# Designing a minibinder for an Enterococcus ArpU family regulator

The binder covers a surface made of an exposed strand, a loop bearing hydrophobic side chains, and the face of a neighbouring helix. This surface belongs to the target, an ArpU family phage packaging/lysis transcriptional regulator from Enterococcus.

Target sequence: MNILENIDIKQTRKNARRLLKRYRNLERLVGPVKIDFSVMTVTKNLKFTIDSQNEEIIEAISTRDSVIDALTRLSRIHFQVLYYSYCFPNKITMYQIGEKLGYSDRTIERMKAVALVEFAEAYKSGELISRTK

Starting binder, 71 residues: MDIKLFKKKGILKAENFINGRLERFIGTIKEKDLPLVQKIFNHYGDYKVRIEINEDYYYELEDGEFKLKKK

Structure prediction before any mutation:
């Protein structure tokens, strides 16, 4: 009954950030993901490299795809905030994200904090959730 | 896969609906990659997977194996 009431929010956000910071590296390794936010269509590329083991490639593709799948389960605005923060090919500032989405950078920061916890709840059935003792 | 029909590279297309959204994979693959692609989509399941390899032939994933088919 109280499984979600003992979440360590700060550590859970840290776990989510740690994973999301890997996302751009994953896209470079196994191919990009194109997202059309107007119709919410996701197109995933598959790219193979000569230097990668099959198991490493499968794990990288699975991780890239699991990140996107979890993001698609958030509200559109929280999805966009995390996407532009961690997945968009060029790093942009919170101010620039706010310009794109129509919010102040302070509002984007608050949305991002909430979205990170939601992402952790959605990712692989809660694998990123940390609990308090 | 005894019949050699790859001239250069095959065009991978896979589709599925997940939570009411169309999800696609695309890619350009070499013949040597077929076992890996088969393993990937067997792991995911539920994708309709086709690899166009030339004007006359394509592979289609059926029951966990790519089967060569004529257009």

The binder's second strand pairs with the target strand around Val42 and Lys44, while its first helix lies against target Phe48, Ile58 and Asp65. All structures here are predicted, and every judgement of binding is computed from them rather than measured. Each step changes the parent, meaning the best design so far.

## Step 1: Asp46

Glycine goes in place of Asp46, a binder loop residue with no steady target contact. Bearing this change, the binder is predicted to bind more strongly, and it becomes the parent. Glycine makes no steady contact either, so the interface offers no explanation; its flexibility may suit the loop.

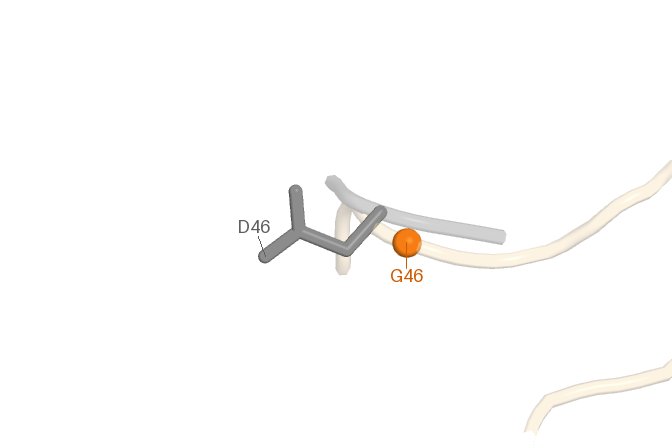
Glycine in place of Asp46, with the old side chain gray and the new residue orange; target residues, blue in close-ups, are too distant to appear. Only one of the repeated predictions is pictured each time, with dashes for its possible hydrogen bonds; a bond that most other predictions lack is treated as absent in the text.

## Step 2: Asp33

Serine in place of Asp33 alters a helix position that grazes target Phe48. The prediction is a far less potent binder, so the parent stays. Serine rests against Phe48 and hydrogen-bonds to its backbone, which does not explain the loss. Perhaps the negative charge matters to the binder's own helix.

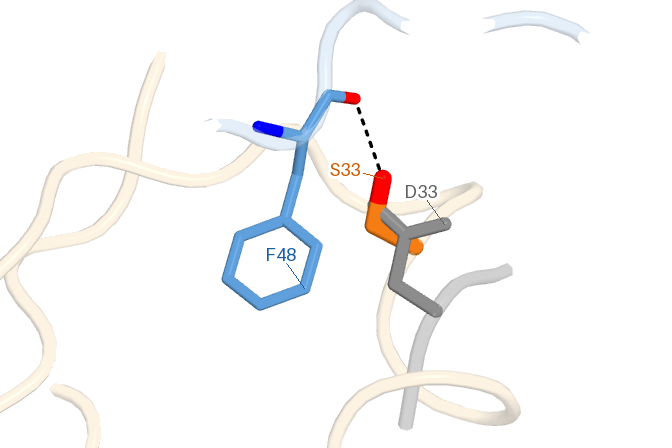
Serine in place of Asp33, beside target Phe48.

## Step 3: Arg24

Next comes tyrosine in place of Arg24, which touches target Thr43 and forms backbone hydrogen bonds with Val42 and Lys44. Predicted binding stays about the same, and arginine remains. Tyrosine keeps those contacts, although binder Leu22 loses touch with target Thr41. Pairing through the backbone probably makes the side chain less important.

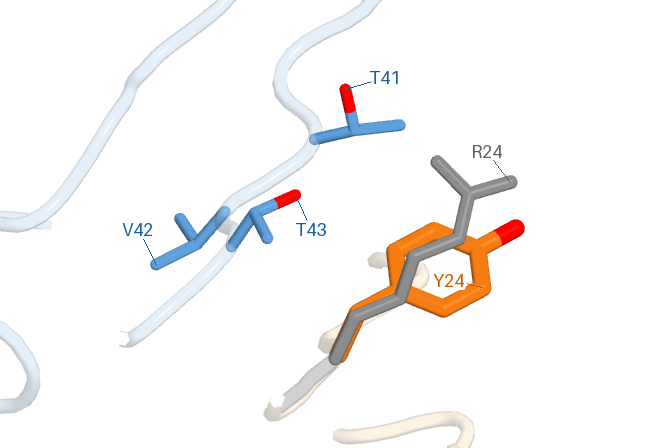
Tyrosine in place of Arg24, with target Thr41, Val42 and Thr43.

## Step 4: Arg21 and Ile26

This step puts isoleucine in place of Arg21 and valine in place of Ile26. Arg21 touches target Met40 and Thr72, hydrogen-bonding to the latter. Ile26 lies against target Thr43 and Asn45 and pairs with the backbone of Lys44 and Leu46. The variant gains predicted affinity, and both changes carry forward.

Ile21 gives up the hydrogen bond but adds target Val42 to its contacts, while Val26 keeps its predecessor's partners. Binder Leu22 gains a backbone hydrogen bond with target Met40, and binder Arg24 reaches target Thr41. Both new residues branch at the beta carbon, a shape that favors strands and may help extend the pairing, but neither can be credited alone.

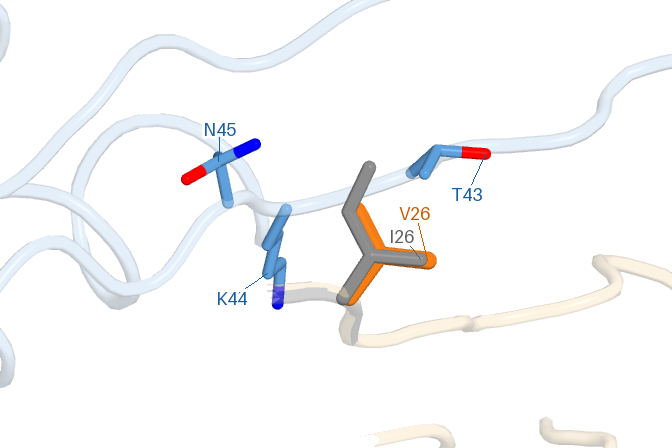
Valine in place of Ile26, with target Thr43, Lys44 and Asn45.

## Step 5: Ile21 and Phe25

Alanine in place of Ile21 accompanies aspartate in place of Phe25. Ile21 covers target Met40, Val42 and Thr72; Phe25 meets target Lys44, Leu46 and Asp65. With these changes, the binder is expected to bind far less strongly, and both are dropped. No reliable bound arrangement emerges. Lost hydrophobic surface at either position, or a negative charge near target Asp65, could be responsible.

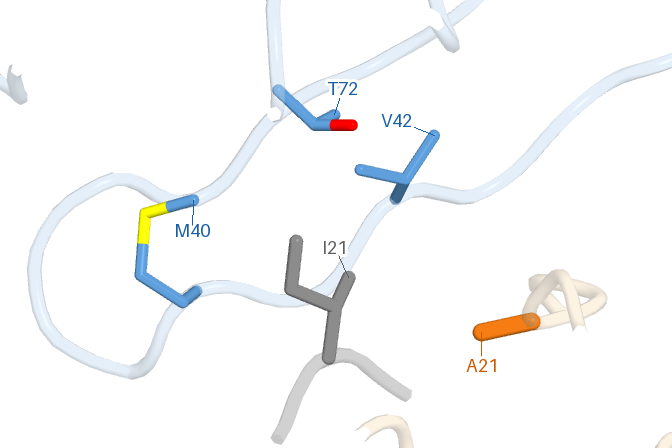
Alanine in place of Ile21, overlaid on the parent's pose, with target Met40, Val42 and Thr72.

## Step 6: Val26

Leucine goes in place of Val26, which sits against target Thr43 and Asn45 within the paired strands. Modelled potency falls steeply, so valine stays. The variant cannot be placed on the target with confidence. Leucine is the same size as the original isoleucine but branches farther out, suggesting that shape matters here.

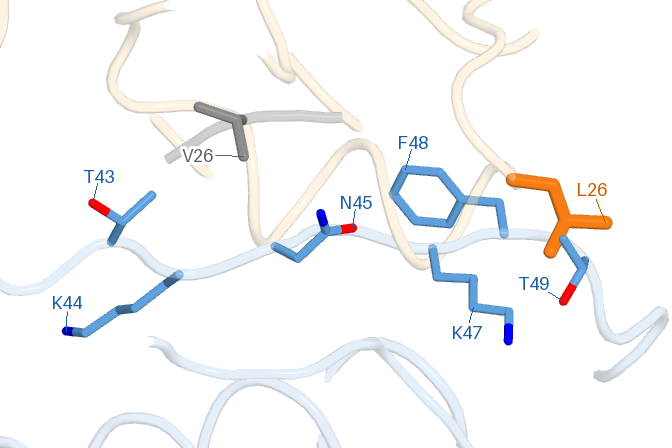
Leucine in place of Val26, overlaid on the parent's pose, near target Thr43, Asn45 and Phe48.

## Step 7: Thr28

Tryptophan in place of Thr28 enlarges a strand residue that only brushes target Leu46. Computed binding holds roughly level, and the parent is retained. Tryptophan makes the same marginal contact, so its bulk probably lies outside the interface.

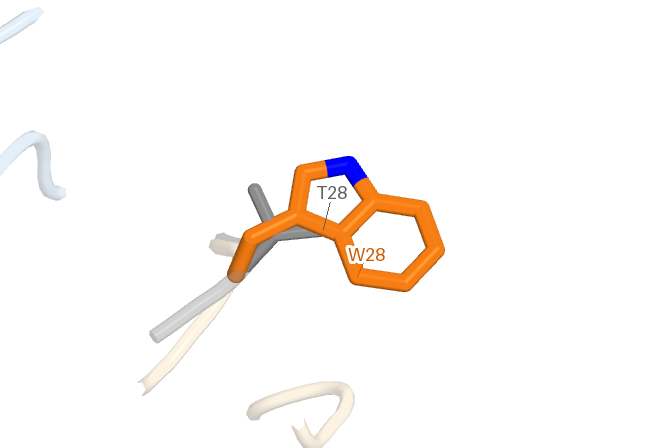
Tryptophan in place of Thr28, with no target residue near enough to draw.

## Step 8: Glu23

Asparagine is tried in place of Glu23, which touches target Val42 and forms a salt bridge with Lys44, though it also lies near the like-charged Asp69. The result is a large loss of predicted affinity, and glutamate stays. There is no dependable model of the complex. The salt bridge is probably worth more than any relief from repulsion, and asparagine is also a poor strand former.

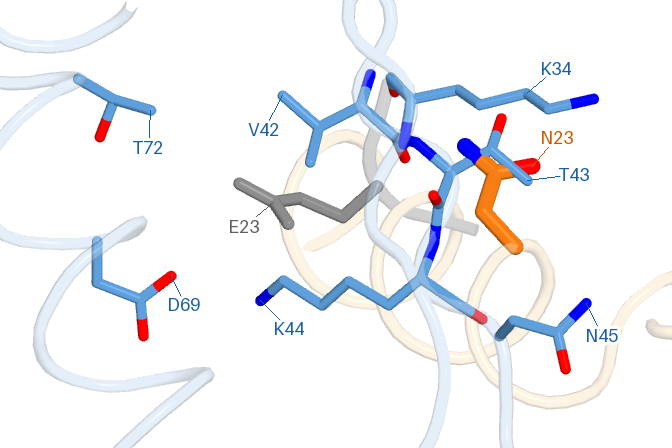
Asparagine in place of Glu23, overlaid on the parent's pose, near target Val42, Lys44 and Asp69.

## Step 9: Ile21 and Thr28

Here leucine goes in place of Ile21, which contacts target Met40, Val42 and Thr72, and valine in place of Thr28, which skims target Leu46. Carrying both, the binder is predicted to bind much more weakly, and neither is kept. Its position on the target becomes uncertain. Since position 28 tolerates tryptophan, suspicion falls on lost beta branching at 21, although that change is not tested alone.

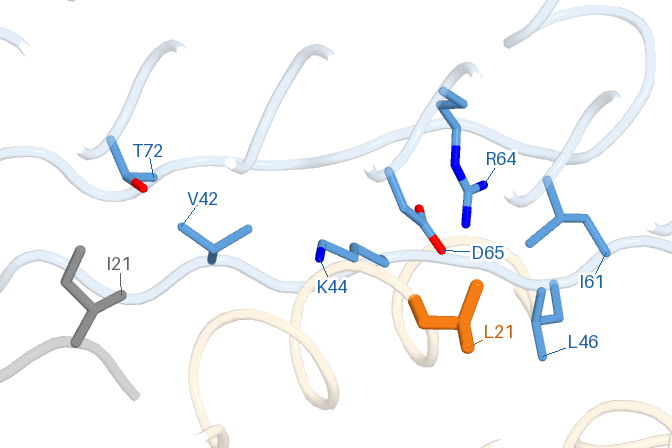
Leucine in place of Ile21, overlaid on the parent's pose, with target residues including Val42, Lys44 and Thr72.

## Step 10: His43

Methionine in place of His43 changes a binder helix residue with no lasting target contact. The modelled binder is more potent and becomes the parent. Methionine reaches target Ile58, and binder Leu36 picks up contact with target Ile57. A flexible, nonpolar side chain plausibly extends the hydrophobic seam between the helices.

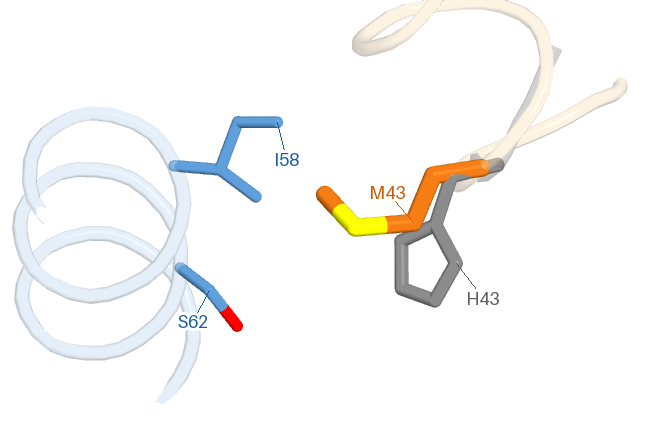
Methionine in place of His43, with target Ile58 and Ser62.

## Step 11: Leu12 and Arg24

Isoleucine in place of Leu12 is combined with tyrosine in place of Arg24. Leu12, on the binder's first strand, touches target Leu46; Arg24 lies across target Thr41 and Thr43. Predicted binding goes down, and the parent stands. Both new residues keep the old contacts, but binder Leu22 loses its backbone bond to target Met40, so the pairing may fray. Tyrosine alone is neutral in step 3, which points toward position 12, though the parent has changed since.

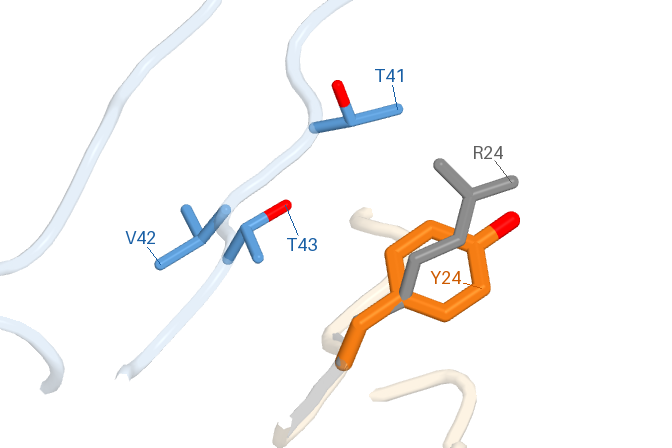
Tyrosine in place of Arg24, opposite target Thr41, Val42 and Thr43.

## Step 12: Arg24 and Asp33

Lysine goes in place of Arg24, against target Thr41 and Thr43, and glutamate in place of Asp33, against target Phe48. The variant shows essentially no change in computed affinity and is not adopted. The contacts persist, backbone bonds included, probably because both replacements preserve charge and general character.

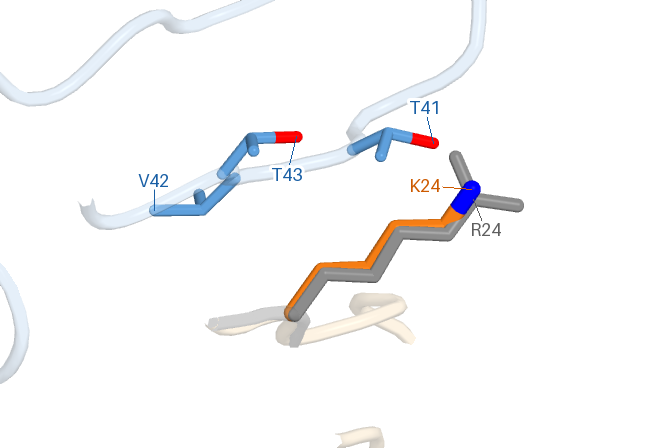
Lysine in place of Arg24, with target Thr41, Val42 and Thr43.

## Step 13: Ile40

Methionine in place of Ile40 alters a helix residue resting on target Phe48. With this change, the binder is expected to bind less strongly, so isoleucine remains. Methionine meets target Leu46 and Ile61 instead, and these contacts apparently do not make up for leaving the aromatic ring.

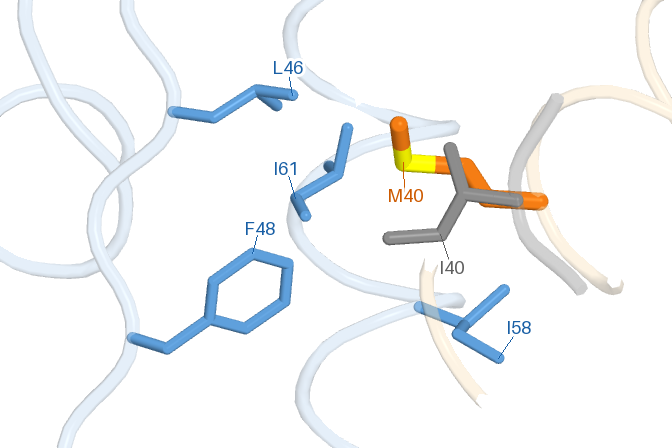
Methionine in place of Ile40, with target Leu46, Phe48, Ile58 and Ile61.

## Step 14: Lys39

Tyrosine goes in place of Lys39, a helix residue leaning on target Ile58. The binder comes out about equally potent in the prediction, and lysine stays. Tyrosine also touches Ile58, suggesting that its ring and lysine's hydrocarbon stem serve similarly.

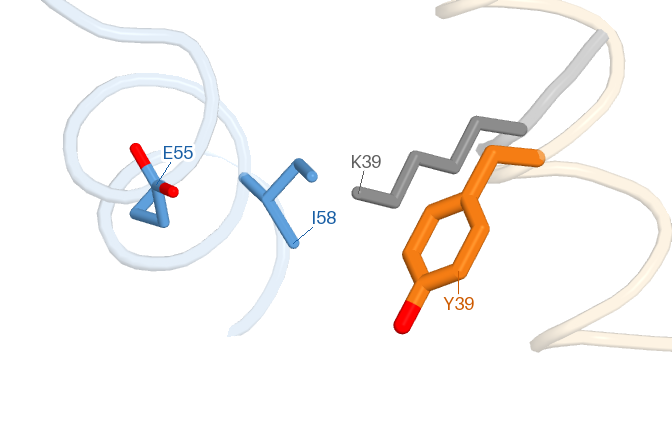
Tyrosine in place of Lys39, with target Glu55 and Ile58.

## Step 15: Val26

Asparagine in place of Val26 puts a polar group where valine meets target Thr43 and Asn45. Predicted binding drops sharply, and the change is discarded. No trustworthy binding geometry is found. Like leucine, asparagine lacks beta branching and may support the strand poorly.

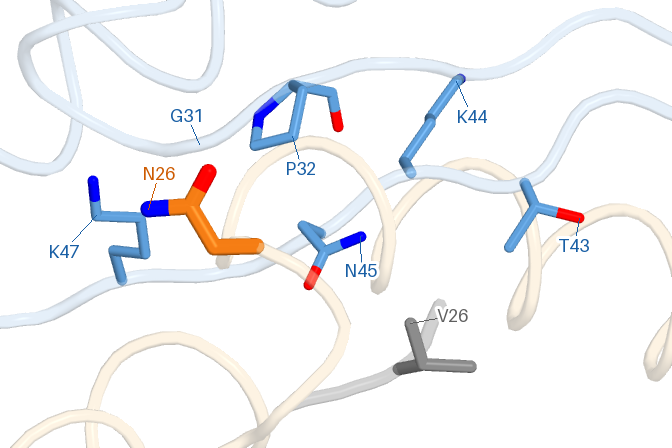
Asparagine in place of Val26, overlaid on the parent's pose, near target Thr43, Lys44 and Asn45.

## Step 16: Val26

Alanine in place of Val26 shortens the side chain facing target Thr43 and Asn45 to a methyl group. The variant suffers a large loss of computed affinity, so valine is retained. Again the bound arrangement is unresolved. With larger, polar and smaller replacements all disfavored, the likeliest requirement is the nonpolar, beta-branched shape that valine and isoleucine share.

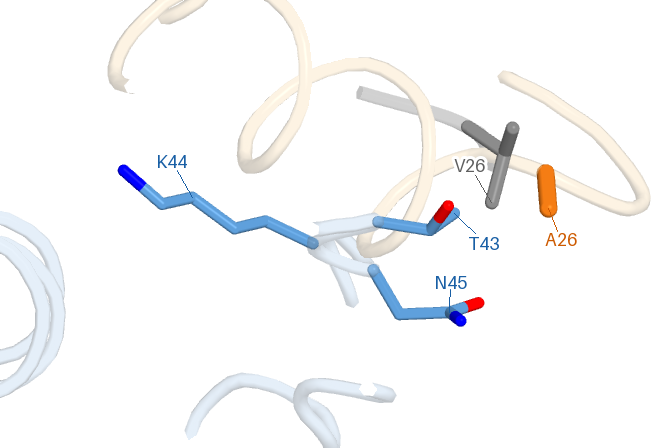
Alanine in place of Val26, overlaid on the parent's pose, with target Thr43, Lys44 and Asn45.

## The resulting design

The best design comes from step 10 and carries Ile21, Val26, Met43 and Gly46. It is predicted to bind far better than the starting binder, with a confidently modelled interface.

Final sequence: MDIKLFKKKGILKAENFINGILERFVGTIKEKDLPLVQKIFNMYGGYKVRIEINEDYYYELEDGEFKLKKK

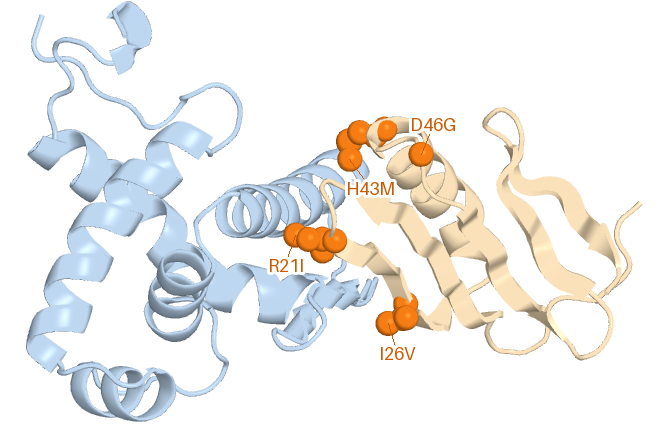
The final complex, with the target pale blue, the binder pale orange and side chains that differ from the start as orange spheres.

## What this target wants

The predictions favor a binder strand whose residues 22, 24 and 26 pair with the target backbone from Met40 to Leu46. They prefer nonpolar, beta-branched residues at binder position 26 and probably 21, and glutamate at 23 to meet target Lys44. Binder Phe25 also appears worth keeping, though it is only changed alongside another residue.

Beside the strand, the favored design surrounds target Leu46 with binder Leu12, Phe25 and Phe41, and target Phe48 with binder Ile29, Leu36, Val37 and Ile40. It has methionine at 43 to reach target Ile58, an acidic residue at 33, and glycine in the loop at 46. Binder positions 24, 28 and 39 accept some variation without predicted gain.

The predictions argue against leucine, asparagine or alanine at 26, asparagine at 23, serine at 33 and methionine at 40. Those last two both make new contacts yet lower predicted binding, so a new contact alone is no evidence of a better design.